Design review of an antibody Fv against toxin Y4kP

The target was the bacterial toxin Y4kP, possibly a single domain of it: MKLRWTKRALAEIDAIFAYVSTDSPTAAERLALLIETKVQSLLDHPNLGRPGRVDGTREFVVTGTPYILPYRVRNGRVEILAVLHASQQWPDQL

The starting Fv, numbered sequentially along each chain: VH: EVQLVESGGGLVQPGGSLRLSCAASGLTVSKAAMSWVRQAPGKGLEWVSVFALDGDTYNADSVKGRFTISRDNSKNTLYLQMNSLRAEDTAVYYCARDLFRVGMVVWGQGTTVTVSS VL: DIQMTQSPSSLSASVGDRVTITCRASQSIGSYLNWYQQKPGKAPKLLIYAASKLKSGVPSRFSGSGSGTDFTLTISSLQPEDFAIYYCQEGWYYTGTYTFGPGTKVDIK

This is the structural model for those sequences.
Amino acid sequence: MKLRWTKRALAEIDAIFAYVSTDSPTAAERLALLIETKVQSLLDHPNLGRPGRVDGTREFVVTGTPYILPYRVRNGRVEILAVLHASQQWPDQL
Amino acid sequence: EVQLVESGGGLVQPGGSLRLSCAASGLTVSKAAMSWVRQAPGKGLEWVSVFALDGDTYNADSVKGRFTISRDNSKNTLYLQMNSLRAEDTAVYYCARDLFRVGMVVWGQGTTVTVSS
Amino acid sequence: DIQMTQSPSSLSASVGDRVTITCRASQSIGSYLNWYQQKPGKAPKLLIYAASKLKSGVPSRFSGSGSGTDFTLTISSLQPEDFAIYYCQEGWYYTGTYTFGPGTKVDIK
């Protein structure tokens, strides 16, 4: 499977890294490594996420973090739509 | 601890071929984005090629059509196949681990390629 | 097609000096700019990523700033181990080419 991040998802991950790196450069780097590992698992097994709240999407919990990746699978791609904190209210649209 | 060890450099004539290897330990090459970066004698750094996390590859324009990045997951090793070598390809070649949204966080010590008659 | 320039190409400074190095991109790269340090005969080392984020283990005397096209690396109090060549690099992910600046050499005065 191929990987695509939407502009929204990239902006959200960059904001998370900016926040985390201010307090702990080590924590930001560990988060980056964990996200890579978990996204690779999703590329290997595109159905790992639960059925999403938005129709046609799935939701992948980044185990070990408070973050969830809403995504969809189409045209041979896993498309990461957003990066949300588990305590956030879910958006009506992705 | 992540370590990267390049090998396969040497002296080669223009038009020749050479394959560089980057053996990794402490990381799984199949689950990481990996790059080759070179440095000509007395010159700056030049990015050469990347093997992205999703398996796509990209090459710098200066090496497109001549160089091919690949990996052997069973050997945990990244490769750079260099064909149609030119004098301007003379450089130290580094492999590097390219971490998502951070950059090249681990580098090998490099292997030297000399292209001359 | 991003070109990177650095200024100055070299400088001489004393231990304890504040050093400022600039990097310019030919088009906006947002904050996707990294700084690397390289000592003679050694591989480069990442210092700063995302324009201003300190890599773990890098001393706090190093800082980065800027966005868009203009970026600065600052060493607040130069130490003997800081004499090296410093490279900026546009740190684009997924789409492409990576471009290093030509380098700035920091020498002992």
């Amino acid at each position: 499977m191929k990987l695509r991040w939407t502009k929204r998802a990239l902006a959200e991950i960059d904001a998370i890294f900016a926040y985390v790196s201010t307090d702990s450069p080590t924590a930001a780097e560990r988060l980056a490594l964990l996200i890579e590992t978990k996204v690779q698992s999703l590329l290997d097994h595109p159905n790992l996420g639960r059925p999403g709240r938005v129709d046609g999407t799935r939701e992948f919990v980044v185990t070990g973090t408070p973050y969830i990746l809403p995504y969809r699978v189409r045209n041979g791609r896993v498309e990461i739509l957003a990066v949300l904190h588990a305590s956030q209210q879910w958006p009506d649209q992705l | 601890e992540v370590q990267l060890v390049e090998s396969g450099g040497g002296l080669v004539q223009p038009g020749g071929s050479l394959r560089l290897s980057c053996a990794a330990s402490g990381l799984t090459v199949s689950k990481a984005a990996m790059s080759w970066v070179r440095q000509a004698p007395g010159k700056g750094l030049e990015w050469v090629s990347v093997f992205a996390l999703d398996g796509d590859t990209y090459n710098a324009d200066s090496v497109k059509g001549r160089f091919t990045i690949s990996r052997d997951n069973s050997k945990n090793t990244l490769y750079l196949q260099m064909n149609s070598l030119r004098a301007e390809d003379t450089a130290v070649y580094y492999c590097a681990r390219d971490l998502f949204r951070v950059g090249m966080v681990v580098w090998g010590q490099g292997t030297t390629v000399t292209v001359s008659s | 097609d991003i070109q990177m320039t650095q200024s100055p190409s070299s400088l001489s400074a004393s231990v304890g000096d504040r050093v400022t190095i600039t990097c310019r991109a030919s088009q906006s790269i947002g904050s996707y700019l990294n700084w690397y340090q390289q000592k003679p005969g050694k591989a480069p080392k990442l210092l700063i990523y995302a324009a201003s984020k300190l890599k773990s283990g890098v001393p706090s005397r190093f800082s980065g700033s800027g966005s868009g096209t203009d970026f600065t690396l600052t060493i607040s109090s130069l130490q003997p181990e800081d004499f090296a060549i410093y490279y900026c690099q546009e740190g684009w992910y997924y789409t492409g080419t990576y471009t290093f600046g030509p380098g700035t050499k920091v020498d002992i005065k």

All structures and binding effects described here came from prediction, and none was measured.

1. The edit was heavy-chain L99I, in CDR-H3, where leucine packed against the target's Ala32, Leu33 and Glu36. Predicted affinity decreased relative to the starting design, which remained the working design. Isoleucine reached only Leu33. It is as hydrophobic as leucine but branches nearer the backbone, so shape was the likely problem.

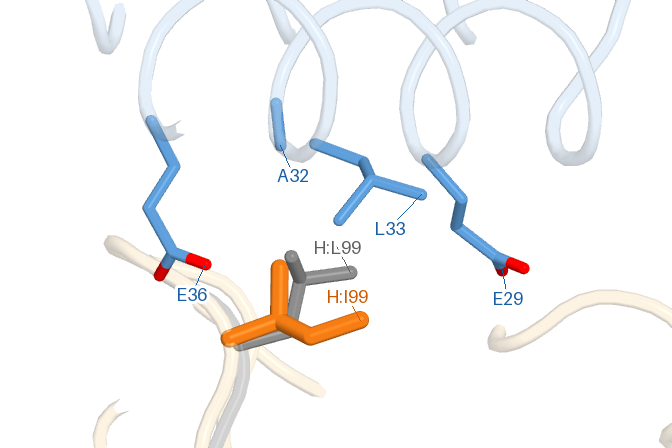
Heavy-chain L99I with target Glu29, Ala32, Leu33 and Glu36, showing the old side chain in gray, the new one in orange and target residues in blue. Throughout, dashed lines are the polar contacts of just the one model drawn; the text counts only contacts that most of the models share.

2. Heavy-chain D56L replaced a CDR-H2 aspartate that packed on the target's Lys2 and formed a salt bridge with it. The modelled grip loosened, and the edit was dropped. Leucine only grazed Lys2, and light-chain Tyr94 lost its contacts with the target's Leu3 and Trp5. Removing the charge probably weakened the hold on the target's N-terminal end.

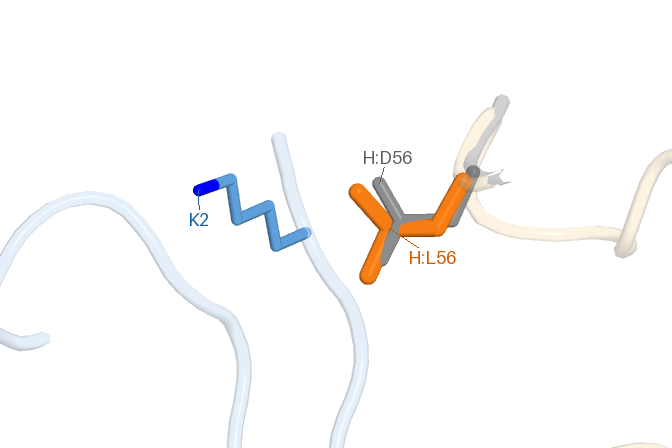
Heavy-chain D56L with target Lys2.

3. Light-chain Y94L changed a CDR-L3 tyrosine that lay against the target's Leu3 and Trp5 and hydrogen-bonded to Trp5. Predicted binding held about steady, and the working design kept tyrosine. Leucine packed on the target's Leu10 instead, and this hydrophobic contact may have offset those it gave up.

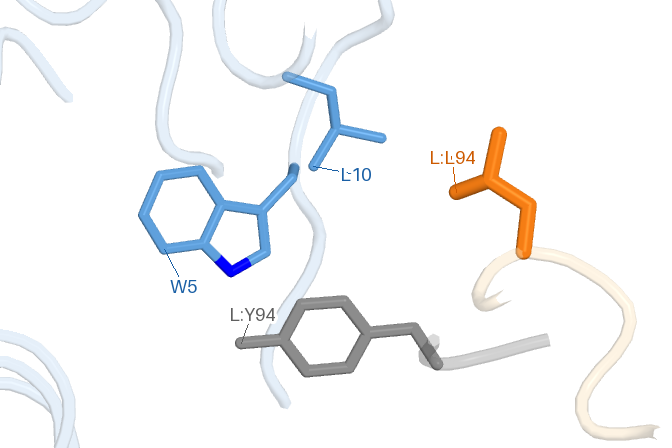
Light-chain Y94L with target Trp5 and Leu10, the old binder overlaid on the new pose.

4. Heavy-chain D54E lengthened a CDR-H2 aspartate that packed on the target's Lys2 and Leu3 and hydrogen-bonded to the Leu3 backbone. The modelled interface was less stable, so aspartate stayed. Glutamate retained only the packing on Leu3. The charge was unchanged, but the extra methylene probably carried the carboxylate out of hydrogen-bonding position.

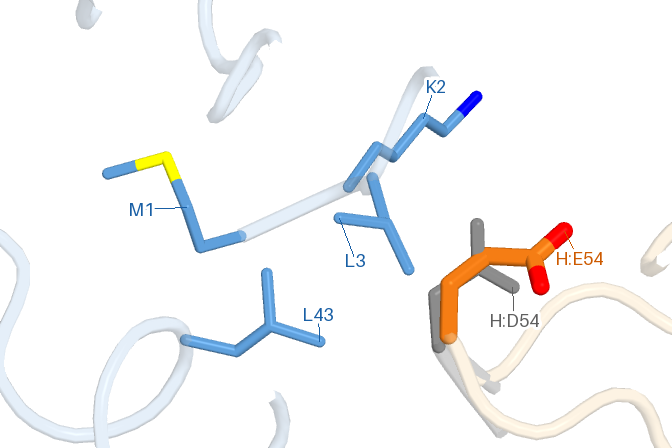
Heavy-chain D54E with target Met1, Lys2, Leu3 and Leu43.

5. Heavy-chain D54N put an amide in place of the same carboxylate, beside the target's Lys2 and the Leu3 backbone. This mutant had lower predicted affinity and was set aside. Asparagine packed only on Leu3, heavy-chain Asp56 stopped packing on Lys2, and light-chain Tyr94 left the target's Trp5. Read alongside D54E, this suggested that the site needed both aspartate's length and its charge.

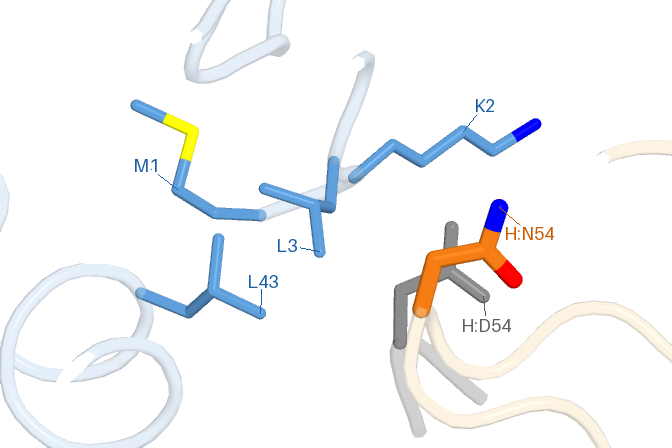
Heavy-chain D54N with target Met1, Lys2, Leu3 and Leu43.

6. Light-chain Y32Q replaced a CDR-L1 tyrosine that packed against the target's Asp14 and hydrogen-bonded to it. Predicted affinity increased, and the mutant became the working design. Glutamine made no consistent target contact, and light-chain Tyr94 lost its hydrogen bond to the target's Trp5, so the contacts did not explain the gain. Removing the ring may have let neighbouring loops settle differently.

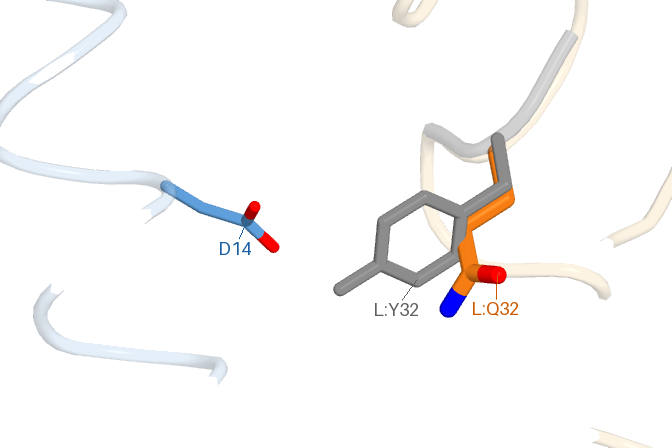
Light-chain Y32Q with target Asp14.

7. Heavy-chain K31T shortened a CDR-H1 lysine that, in the new working design, only brushed the target's Glu36 and Gln40. The predicted grip was much as before, and the edit was not carried forward. Threonine brushed the same residues, suggesting a peripheral position where the positive charge contributed little.

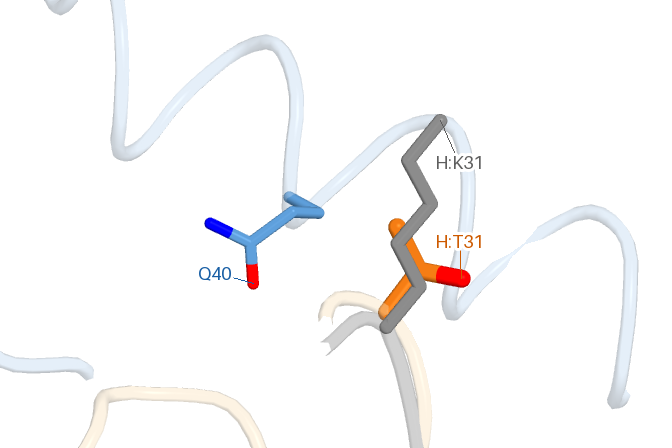
Heavy-chain K31T with target Gln40.

8. Heavy-chain F100R changed the CDR-H3 phenylalanine that nestled among the target's Trp5, Ile13, Ile35 and Glu36, with its backbone hydrogen-bonded to Glu36. Predicted binding weakened sharply, and phenylalanine was retained. The mutant could not be placed reliably on the target, leaving its contacts unknown. A charged guanidinium group would probably be costly to bury in such a hydrophobic pocket.

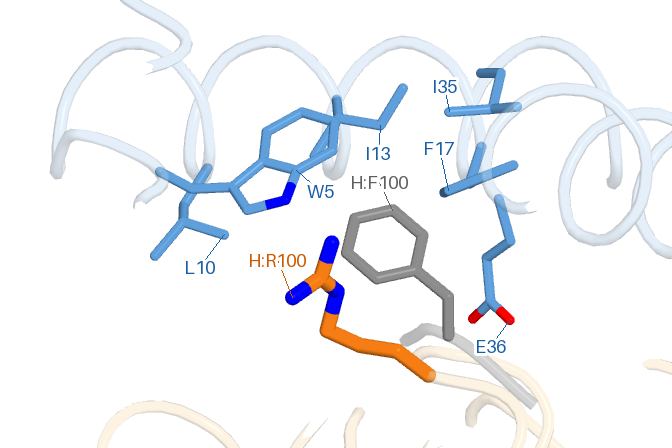
Heavy-chain F100R with target Trp5, Leu10, Ile13, Phe17, Ile35 and Glu36.

9. Heavy-chain L99V shortened the leucine that now rested on the target's Ala32 and Leu33. The modelled interface was far less stable, and the edit was discarded. Valine touched only Leu33, and light-chain Ser56 stopped packing on the target's Pro25. A salt bridge gained between heavy-chain Lys31 and the target's Asp44 did not compensate. Branched like isoleucine but smaller, valine probably filled the site poorly.

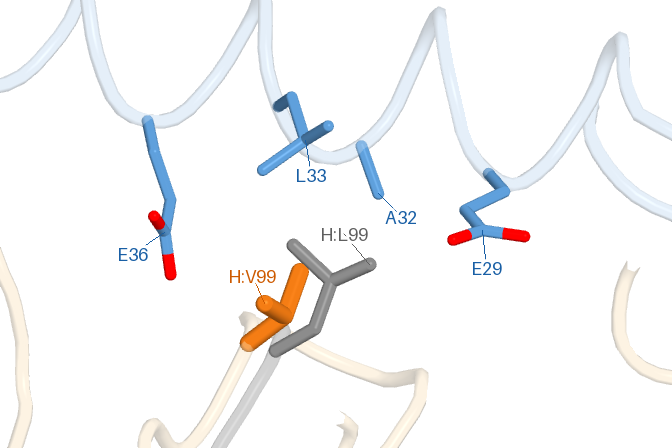
Heavy-chain L99V with target Glu29, Ala32, Leu33 and Glu36.

10. Heavy-chain D54N was made again, this time alongside light-chain Gln32. Here Asp54 had added a backbone hydrogen bond with the target's Lys2 and a salt bridge with Arg4 to its earlier contacts with Lys2 and Leu3. Predicted affinity was lower, so aspartate stayed. Asparagine kept only the Leu3 packing, and heavy-chain Asp56 no longer packed on Lys2. A neutral amide probably suited this basic stretch less well.

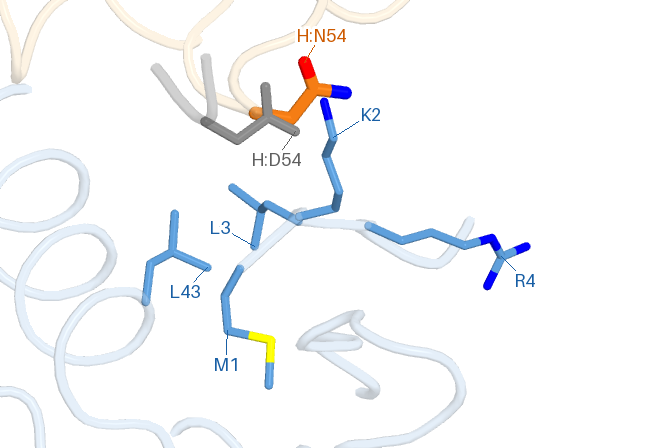
Heavy-chain D54N with target Met1, Lys2, Leu3, Arg4 and Leu43.

11. Heavy-chain D54E was also repeated in this background, replacing the aspartate that engaged the target's Lys2, Leu3 and Arg4. Predicted affinity decreased steeply, and the working design stood. Glutamate packed on Leu3 alone. Heavy-chain Asp56 lost its packing on Lys2, and heavy-chain Arg101 its packing on the target's Leu10 and Phe17. These wider losses suggested that the longer side chain disturbed how the Fv sat.

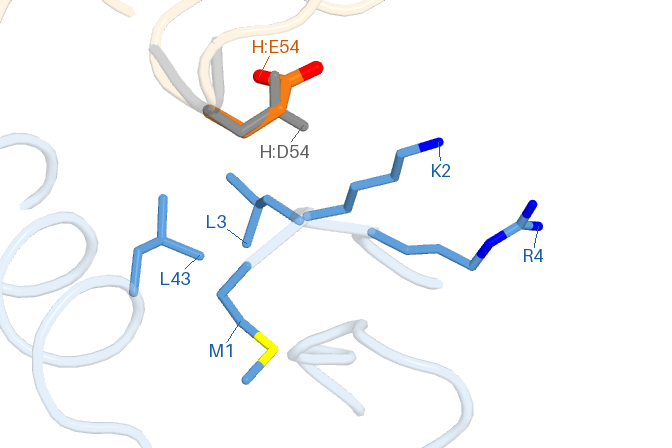
Heavy-chain D54E with target Met1, Lys2, Leu3, Arg4 and Leu43.

12. Light-chain K53I replaced a CDR-L2 lysine that packed on the target's Ala18. The modelled grip tightened, and this mutant became the working design, with Y32Q retained. Isoleucine covered Phe17 as well as Ala18, while heavy-chain Arg101 gained packing on the target's Ile13. Lysine had formed no salt bridge here, so a hydrophobic side chain probably matched this nonpolar helix face better.

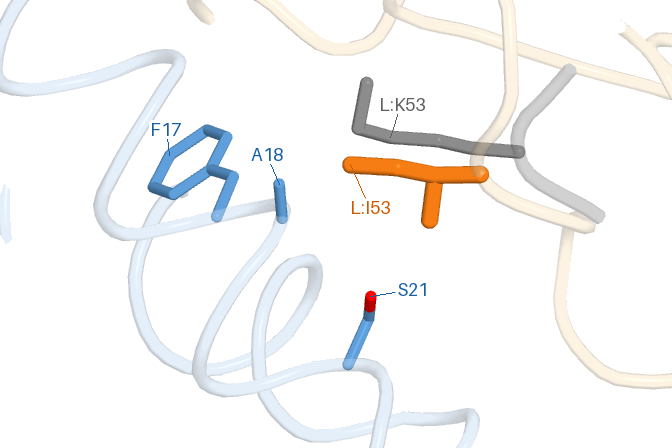
Light-chain K53I with target Phe17, Ala18 and Ser21.

13. Heavy-chain L53R changed a CDR-H2 leucine lying against the target's Glu36 and Gln40. Predicted binding weakened, and leucine was kept. Arginine formed a salt bridge with Glu36, and light-chain Tyr93 and Tyr94 picked up contacts around the target's Trp5, Lys7 and Leu10. However, the Gln40 contact disappeared, and heavy-chain Asp54 lost its packing on Lys2 and Leu3 and its hydrogen bond to Leu3. Unseating that neighbour probably outweighed the gains.

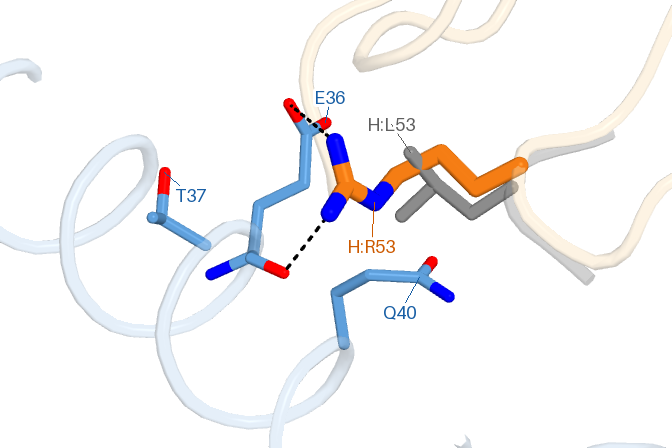
Heavy-chain L53R with target Glu36, Thr37 and Gln40.

14. Heavy-chain F100S removed the ring that now packed among the target's Trp5, Leu10, Ile13, Ile35 and Glu36. The modelled interface was much less stable, and the edit was dropped. Serine kept the packing and backbone hydrogen bond with Glu36 but reached none of the hydrophobic residues. Other contacts rearranged, and heavy-chain Asp54 lost its salt bridge to the target's Arg4. As with F100R, the likely cost was losing the nonpolar filling of this pocket.

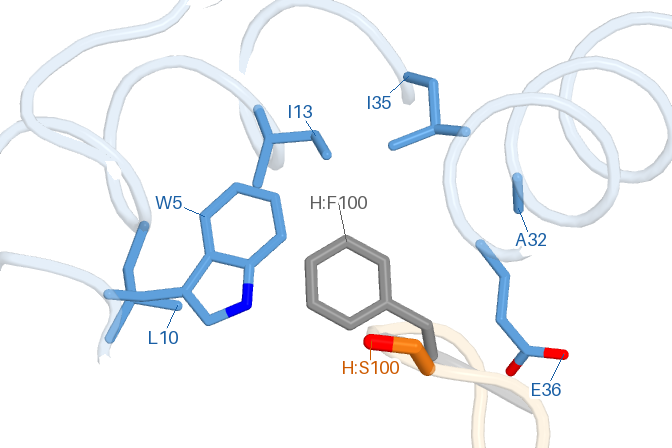
Heavy-chain F100S with target Trp5, Leu10, Ile13, Ala32, Ile35 and Glu36.

15. Heavy-chain L99R put a long, charged side chain where leucine met the target's Ala32 and Leu33. Predicted affinity was lower, so leucine stayed. Arginine touched only Leu33 and formed no salt bridge. Light-chain Ile53 gained contact with the target's Ser21, but heavy-chain Phe100 lost Leu10 and heavy-chain Arg101 lost Ile13 and Phe17. Every substitute tried here had missed Ala32, suggesting that leucine's particular shape helped seat CDR-H3.

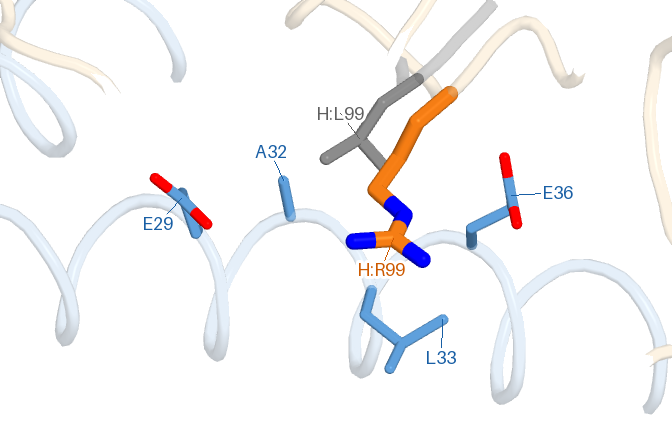
Heavy-chain L99R with target Glu29, Ala32, Leu33 and Glu36.

16. Heavy-chain D54S put a small hydroxyl side chain in place of the aspartate holding the target's Lys2, Leu3 and Arg4. Predicted affinity decreased, and the edit was not kept. Serine retained only the Leu3 packing, and light-chain Trp92 lost contact with the target's Leu10. Like glutamate and asparagine, serine apparently could not stand in for a precisely placed carboxylate.

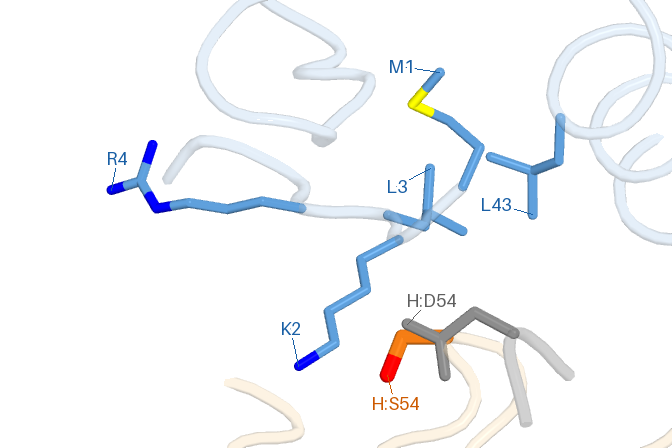
Heavy-chain D54S with target Met1, Lys2, Leu3, Arg4 and Leu43.

The best design carried light-chain Y32Q and K53I. It had a confidently modelled interface and was predicted to bind far better than the starting Fv.

Its sequence was: VH: EVQLVESGGGLVQPGGSLRLSCAASGLTVSKAAMSWVRQAPGKGLEWVSVFALDGDTYNADSVKGRFTISRDNSKNTLYLQMNSLRAEDTAVYYCARDLFRVGMVVWGQGTTVTVSS VL: DIQMTQSPSSLSASVGDRVTITCRASQSIGSQLNWYQQKPGKAPKLLIYAASILKSGVPSRFSGSGSGTDFTLTISSLQPEDFAIYYCQEGWYYTGTYTFGPGTKVDIK

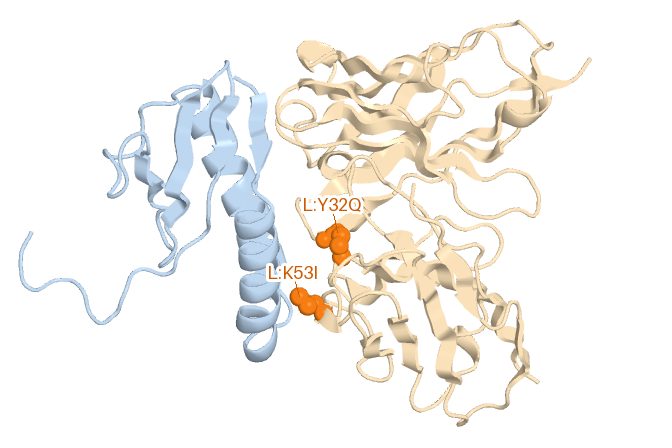
The final complex, with the target in pale blue, the binder in pale orange and side chains that differ from the start as orange spheres.

For this target, the predictions favored a large hydrophobic side chain, heavy-chain Phe100, in the pocket lined by Trp5, Leu10, Ile13 and Ile35. Beside it they favored leucine at heavy-chain 99, spanning the target's Ala32 and Leu33. At the target's basic N-terminal strand they favored aspartate specifically at heavy-chain 54, supported by Asp56, with leucine at heavy-chain 53. On the light chain they preferred isoleucine to lysine at 53, against the target's Phe17 and Ala18, and glutamine to tyrosine at 32, for reasons that remained unclear.

Heavy-chain Arg97 and Arg101 and light-chain Lys55 formed salt bridges with the target's Glu36, Asp14 and Glu29, respectively, but were never edited, so their contribution was untested. Heavy-chain 31 and light-chain 94 each tolerated the substitution tried. The predictions disfavored small polar or charged residues at heavy-chain 100, beta-branched residues or arginine at 99, changes to the length or charge of Asp54, loss of the acid at 56, and arginine at heavy-chain 53, despite the salt bridge it made.